# Side-chain replacements in a minibinder against SsgB

The target was the sporulation-specific cell division protein SsgB from Streptomyces.

Target sequence: MLVRLVGTDEVDLPLPTDLRYDIADPYAVCMTFYLGPHATTQWVLGRDLLMSGQQRLTGLGDVRAWPSRRLGVSKVCISIGPLDEAVVLEARALALDAFLRRTLDLVPLGTEHRHLDMDDIADRLLSAPGEPHP

Starting binder sequence: MTAKEIVKEILEKYPDFLKEFYNYNALPLDKNGNPKGGEYVRRALREELEEYAEKNPDDPELLEKVQEALEELAKEEQ

Predicted complex (target, then binder):
Amino acid sequence: MLVRLVGTDEVDLPLPTDLRYDIADPYAVCMTFYLGPHATTQWVLGRDLLMSGQQRLTGLGDVRAWPSRRLGVSKVCISIGPLDEAVVLEARALALDAFLRRTLDLVPLGTEHRHLDMDDIADRLLSAPGEPHP
Amino acid sequence: MTAKEIVKEILEKYPDFLKEFYNYNALPLDKNGNPKGGEYVRRALREELEEYAEKNPDDPELLEKVQEALEELAKEEQ
Repeated sequence: MLVRLVGTDEVDLPLPTDLRYDIADPYAVCMTFYLGPHATTQWVLGRDLLMSGQQRLTGLGDVRAWPSRRLGVSKVCISIGPLDEAVVLEARALALDAFLRRTLDLVPLGTEHRHLDMDDIADRLLSAPGEPHP
Repeated sequence: MTAKEIVKEILEKYPDFLKEFYNYNALPLDKNGNPKGGEYVRRALREELEEYAEKNPDDPELLEKVQEALEELAKEEQ
């Protein structure tokens, strides 16, 4: 899907983006942004944050999501980073909704705990910088 | 117990903590799929552990586990 990086000075930068959902990490959604042929960046965000952000301003501190409309099209905005350094992304609301519905077909709300591997999660959160994850 | 082992116990007993952790933080990943800049993730983890304990003041076992985790995280940074 294409996400819009909200730029300064009215410059909109379309950003090719993949959404991924792993049943083994059921509370999270991975977004991969393709910045160029050899430049990608990946971020993990809360599934519940994205779902709530479709309807209302959601989140505190360094990550927030909220609904918006631009040129008559429903969008979901996502802000990452402290307010004075935040990067703002804009995704089509229908595309995000379709993706989130598919994740709920795989892992319904309230059943996420059944899929957790806590050793894997603790390893990922507390791994040394730069170490590969098996 | 290491900080990782204590955090794993908290995640197992309090699965809502992990859900809340992702609702307050976006984690950048490196090319290997690991959180980029591990000091950022450790700081975020400490902050969320403190916040979660504050939200559950009537659970002294949680408060003890969080204190243990914070102490071990601090030792590992030295």

All structures and binding effects described here were predicted by computation, not measured in the laboratory.

## Trial 1. L27T and G33Y

Replacing L27T and G33Y together was predicted to be neutral, and the starting sequence remained the working design. In the binder's strand, Thr27 kept the backbone hydrogen bond to target Val44, an interaction that needs no particular side chain. In the following loop, Tyr33 lost the backbone hydrogen bond from glycine to target Arg124 and only grazed target Thr41.

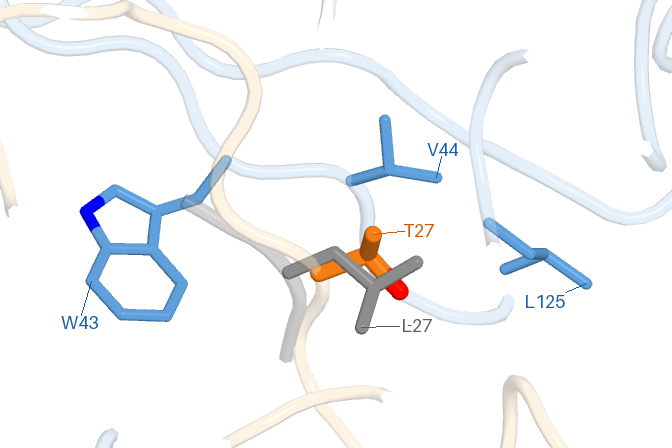
Close-up of L27T with target Trp43, Val44 and Leu125, showing the old side chain in gray, the new one in orange and target residues in blue. Only one of the repeated predictions is pictured each time, with dashes for its possible hydrogen bonds; the description keeps to bonds found in a majority of the models.

## Trial 2. K4T and L73F

K4T with L73F was also neutral in silico and was not retained. In binder helix 1, Thr4 gave up the salt bridge to target Asp123 but still touched Ala122 and Leu126. In helix 4, Phe73 made fuller contact with target Leu126. Either the changes offset each other or neither mattered much.

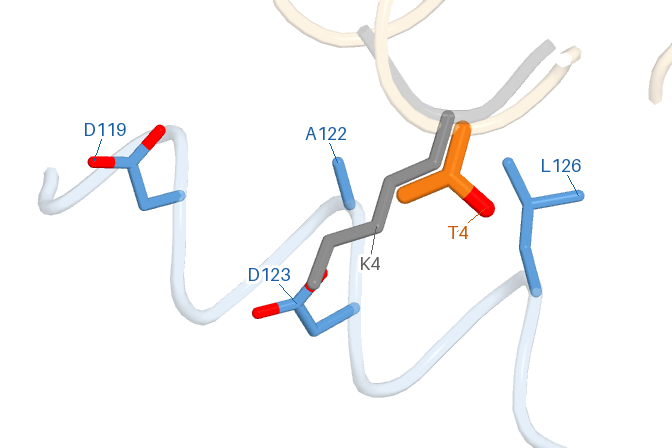
K4T with target Asp119, Ala122, Asp123 and Leu126.

## Trial 3. Y22S and L45W

The variant carrying Y22S and L45W underperformed in silico and was discarded. No reliable binding arrangement emerged. In binder helix 2, Tyr22 had hydrogen-bonded to target Asp25 and lain against Tyr27, Ala28 and Val44, a span too wide for serine. Tryptophan may also have crowded the site where binder Leu45, in helix 3, met target Leu126.

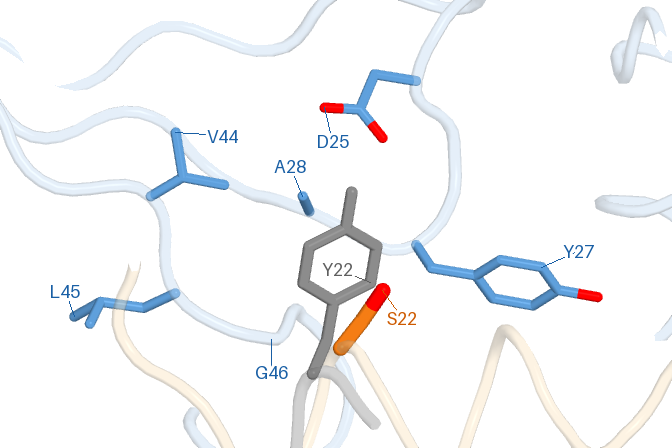
Y22S with target Asp25, Tyr27, Ala28 and Val44.

## Trial 4. L18I and P35L

L18I with P35L was predicted to be beneficial, and this variant became the working design. In binder helix 2, Ile18 kept target Tyr27 and Ile121 but lost Leu116. Loop residue Leu35 reached target Leu125 as well as Arg124, while binder Leu11 gained contact with target Ile121. Fuller nonpolar coverage of this target helix may explain the gain, although neither replacement was tested alone.

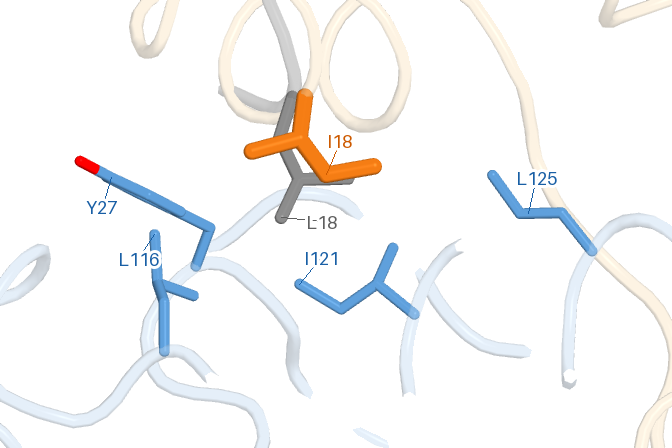
L18I with target Tyr27, Leu116, Ile121 and Leu125.

## Trial 5. K8E and A26S

Combining K8E and A26S was predicted to be deleterious, so both were dropped. In binder helix 1, Glu8 turned a salt bridge with target Asp119 into a close approach of like charges. Binder loop residue Ala26 had nestled among target Trp43, Val63 and Ile80, whereas serine kept only Trp43. Its hydroxyl was probably a poor match for that hydrophobic pocket.

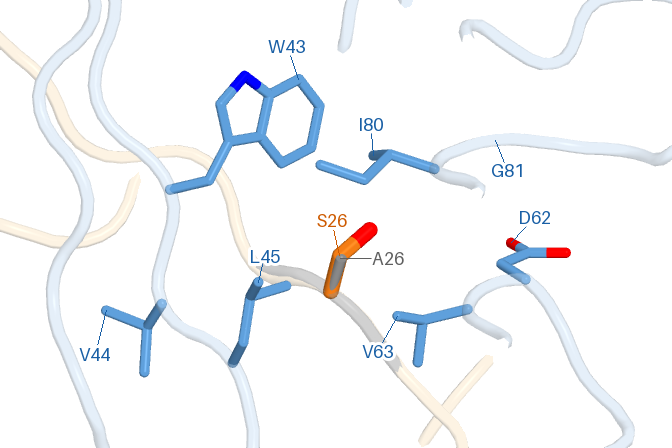
A26S with target Trp43, Val63 and Ile80.

## Trial 6. K19E and F21V

K19E and F21V, both in binder helix 2, together underperformed the working design in silico and were not kept. Glu19 still touched target Tyr27 but placed a negative charge beside Asp48, which lysine had complemented. Val21 lost the contact between phenylalanine and target Leu125, presumably for lack of reach.

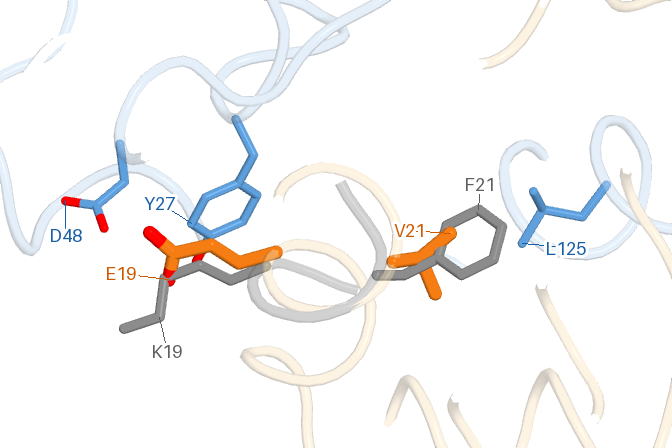
K19E and F21V with target Tyr27, Asp48 and Leu125.

## Trial 7. K19Y and Y22F

The pair K19Y and Y22F was predicted to be deleterious and was set aside. Binder Tyr19 kept its contacts with target Tyr27 and Asp48 and hydrogen-bonded to the latter, but carried no positive charge. Lacking a hydroxyl, binder Phe22 lost the hydrogen bond to target Asp25, along with the Ala28 contact. The new hydrogen bond apparently did not compensate.

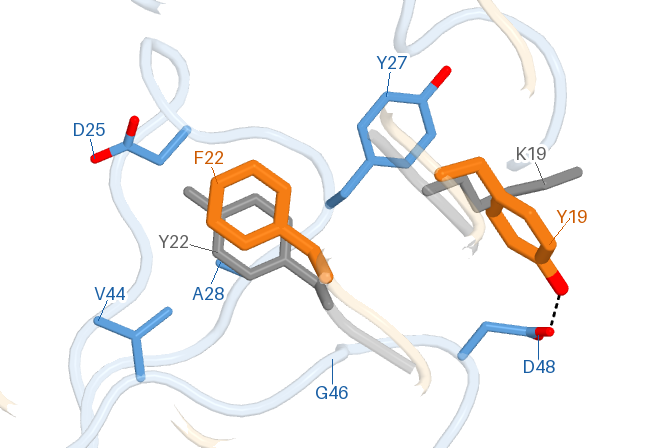
Y22F and K19Y with target Asp25, Tyr27, Ala28, Val44 and Asp48.

## Trial 8. A26G and V41A

A26G with V41A underperformed in silico, leaving the working design unchanged. Binder Gly26 had no methyl group to offer the pocket formed by target Trp43, Val63 and Ile80, and Ala41 in binder helix 3 only brushed target Leu125. Binder Tyr22 also lost its hydrogen bond to target Asp25. Both smaller residues probably left hydrophobic space unfilled.

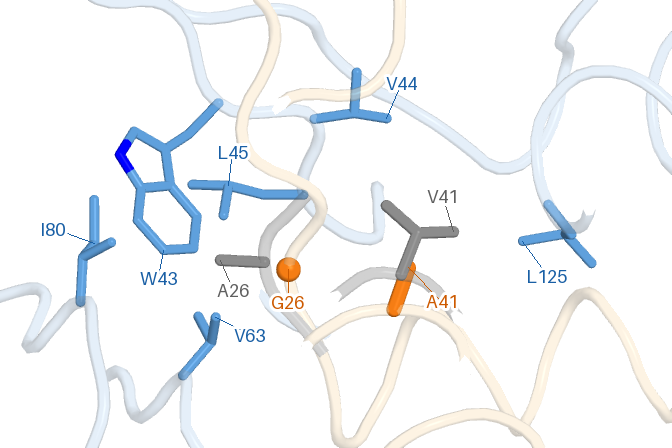
A26G and V41A with target Trp43, Val63, Ile80 and Leu125.

## Trial 9. K4L and I18M

The predicted effect of K4L with I18M was neutral, and neither was adopted. Binder Leu4 preserved the contacts with target Ala122, Asp123 and Leu126 without the salt bridge, again suggesting that this bridge was dispensable. Binder Met18 kept target Ile121 and exchanged Tyr27 for Leu125, consistent with a site that accepts several nonpolar shapes.

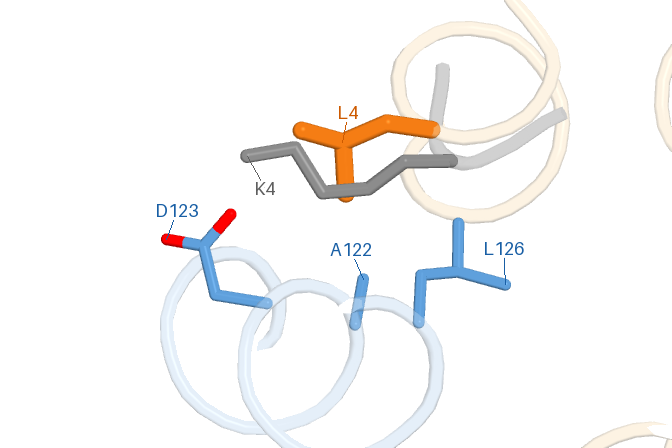
K4L with target Ala122, Asp123 and Leu126.

## Trial 10. I18D and F21E

I18D with F21E was predicted to be strongly deleterious and was rejected. The variant could not be placed on the target with confidence. Binder Ile18 had covered target Tyr27 and Ile121, and binder Phe21 had covered target Leu125. Burying carboxylates against these hydrophobic side chains would likely carry a high cost in lost hydration.

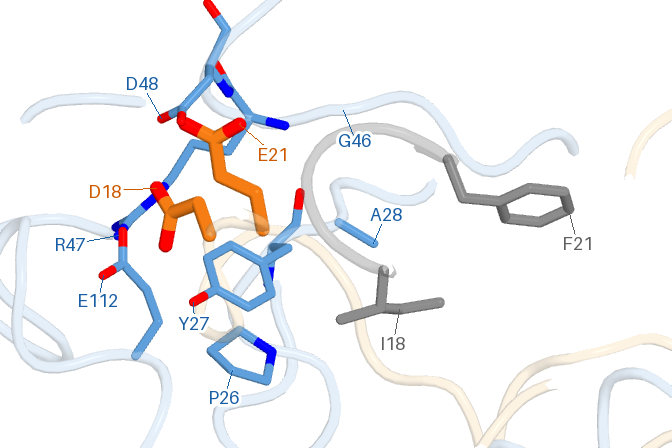
I18D and F21E, with the variant overlaid on the earlier design's pose, near target Tyr27, Ala28, Arg47 and Asp48.

## Trial 11. P15V and L27F

With P15V and L27F, the binder underperformed in silico, and the working design stood. Loop residue Val15 touched target His113, whereas proline had only skimmed Met118. Binder Phe27 kept the backbone bond to target Val44 and added packing against it. However, binder Tyr22 lost its hydrogen bond to target Asp25, and binder Ala26 lost target Ile80, so the added bulk may have disturbed neighboring contacts.

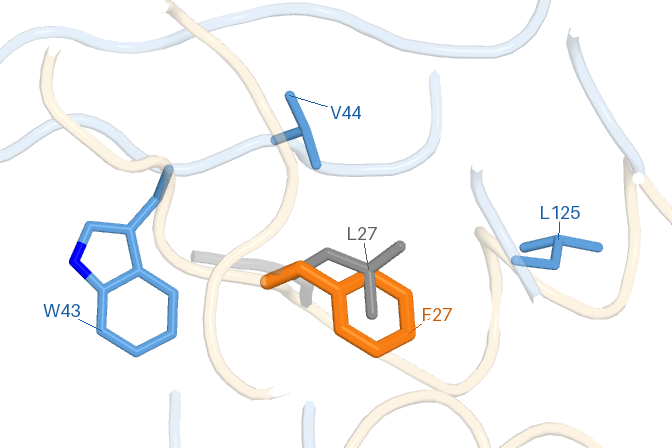
L27F with target Trp43, Val44 and Leu125.

## Trial 12. A3L and E48F

The variant with A3L and E48F outperformed the working design in silico and took its place. Near the start of binder helix 1, Leu3 rested against target Leu126, which alanine had scarcely reached, although binder Leu45 lost its contact there. Binder position 48, in helix 3, made no stable target contact before or after. The new leucine contact was a plausible contributor, but an indirect effect of Phe48 could not be excluded.

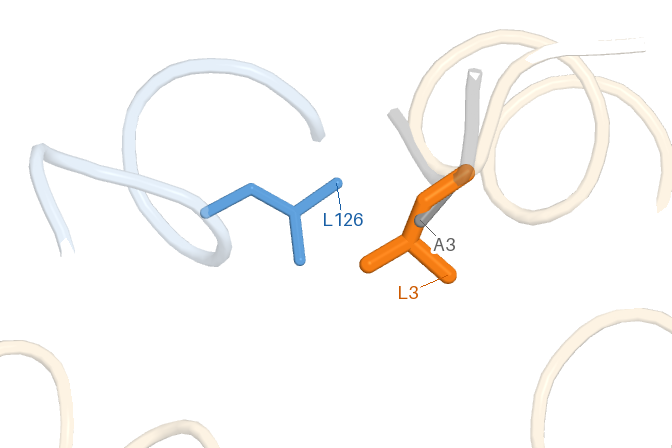
A3L with target Leu126.

## Trial 13. P28Q and Y40D

P28Q with Y40D was predicted to be neutral and was not carried forward. In the binder's strand, Gln28 stayed against target Trp43 and added a hydrogen bond to Thr41. In helix 3, Asp40 lost the contact tyrosine had made with target Trp43, and binder Tyr22 lost its hydrogen bond to target Asp25. Gains and losses may have balanced.

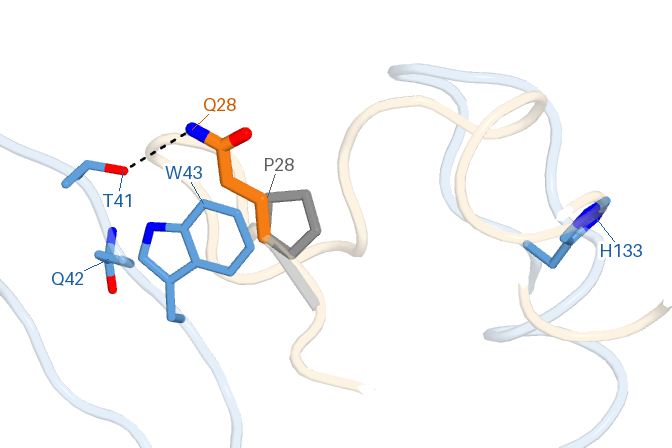
P28Q with target Thr41, Gln42 and Trp43.

## Trial 14. N34D and V41L

Introducing N34D and V41L was predicted to be beneficial, and both entered the working design. Binder loop position 34 had no lasting target contact in either form. Binder Leu41 remained against target Leu125, which binder Leu11 and Ile18 now also reached, and binder Val7 gained target Ala122. The larger side chain may have helped close a hydrophobic cluster, in keeping with the poorer result for the Ala41 variant, though it was not isolated from N34D.

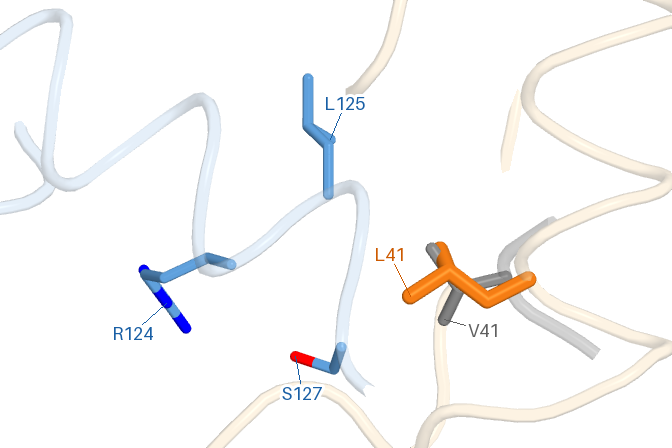
V41L with target Arg124, Leu125 and Ser127.

## Trial 15. L11Y and L27M

L11Y with L27M underperformed by a wide margin in silico and was discarded. In binder helix 1, Leu11 had fitted among target Met118, Ile121, Ala122 and Leu125. Tyrosine kept only Met118 of these and met Leu116 instead, suggesting that it was too large for the site. Binder Ile18 also lost target Leu125, and binder Met27 retained the backbone bond to target Val44 but not the packing.

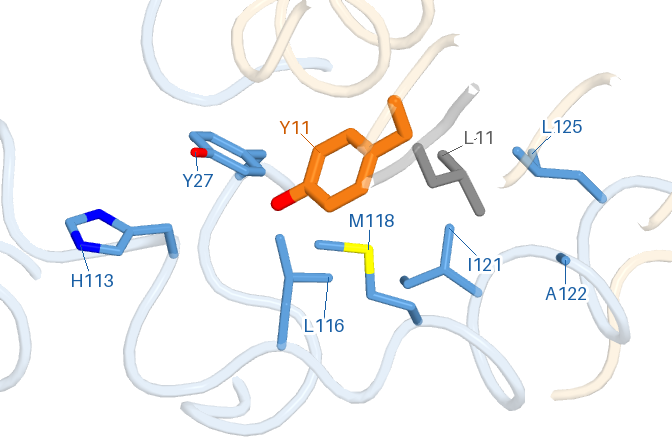
L11Y with target Leu116, Met118, Ile121, Ala122 and Leu125.

## Trial 16. N25A and L27F

The combination of N25A and L27F was predicted to be deleterious and was not retained. Binder loop position 25 only grazed the target around Val44 and Val63 in either form, and binder Phe27 reproduced leucine's interactions with target Val44. The contacts did not explain the decline, although both variants containing Phe27 underperformed.

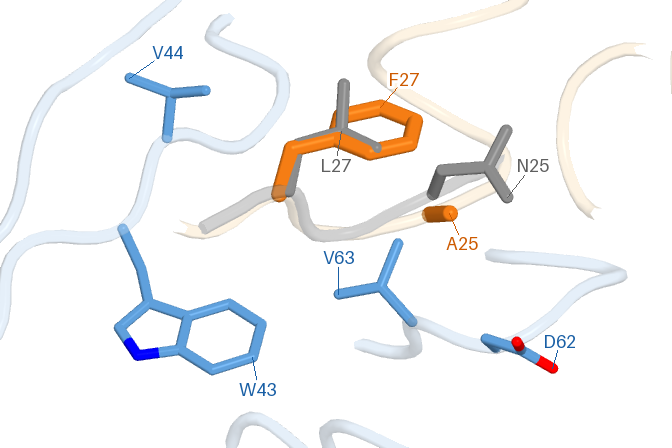
L27F and N25A with target Trp43, Val44, Asp62 and Val63.

## Trial 17. N23L and P28D

N23L with P28D was predicted to be strongly deleterious, and the working design was kept. In binder helix 2, Leu23 could not reproduce asparagine's hydrogen bond to the backbone of target Leu49, though it touched Asp48 and Leu49 and formed a backbone bond with Leu60. Binder Asp28 stayed against target Trp43 but put a charge beside its ring. Either the lost polar anchor or the added charge could have been responsible.

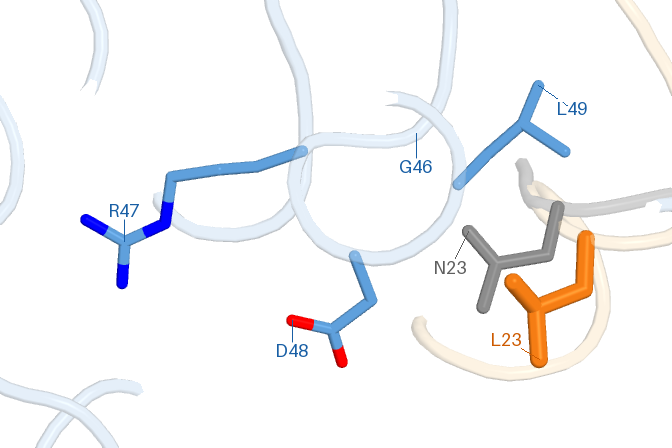
N23L with target Gly46, Arg47, Asp48 and Leu49.

## Final design

The best design came from trial 14 and far outperformed the starting sequence in silico, with a confidently predicted interface. It carried A3L, L18I, N34D, P35L, V41L and E48F.

Final binder sequence: MTLKEIVKEILEKYPDFIKEFYNYNALPLDKNGDLKGGEYLRRALREFLEEYAEKNPDDPELLEKVQEALEELAKEEQ

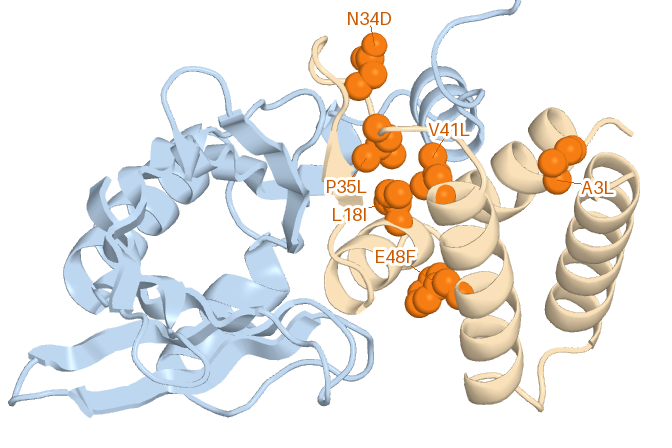
The final complex, with the target in pale blue, the binder in pale orange and side chains that differ from the start as orange spheres.

## What the predictions favor against SsgB

Because replacements came in pairs, preferences at single positions remain inferences. The predictions favor close nonpolar coverage of the target helix bearing Ile121, Leu125 and Leu126, supplied by binder Leu3, Val7, Leu11, Ile18, Phe21 and Leu41. Variants with acids at binder positions 18 and 21, tyrosine at 11, or smaller residues at 21 or 41 fared worse.

Along the target strand from Gln42 to Val44, the predictions favor backbone pairing through binder positions 27 and 29, with alanine at 26 filling the adjacent hydrophobic pocket. Serine or glycine at 26, phenylalanine or methionine at 27, and aspartate at 28 are best avoided.

The favored polar anchors are binder Tyr22, bonded to target Asp25, and binder Asn23, bonded to the backbone of target Leu49. Binder position 4 appears tolerant, but at positions 8 and 19 the predictions favor lysine, not an acid, opposite target Asp119 and Asp48.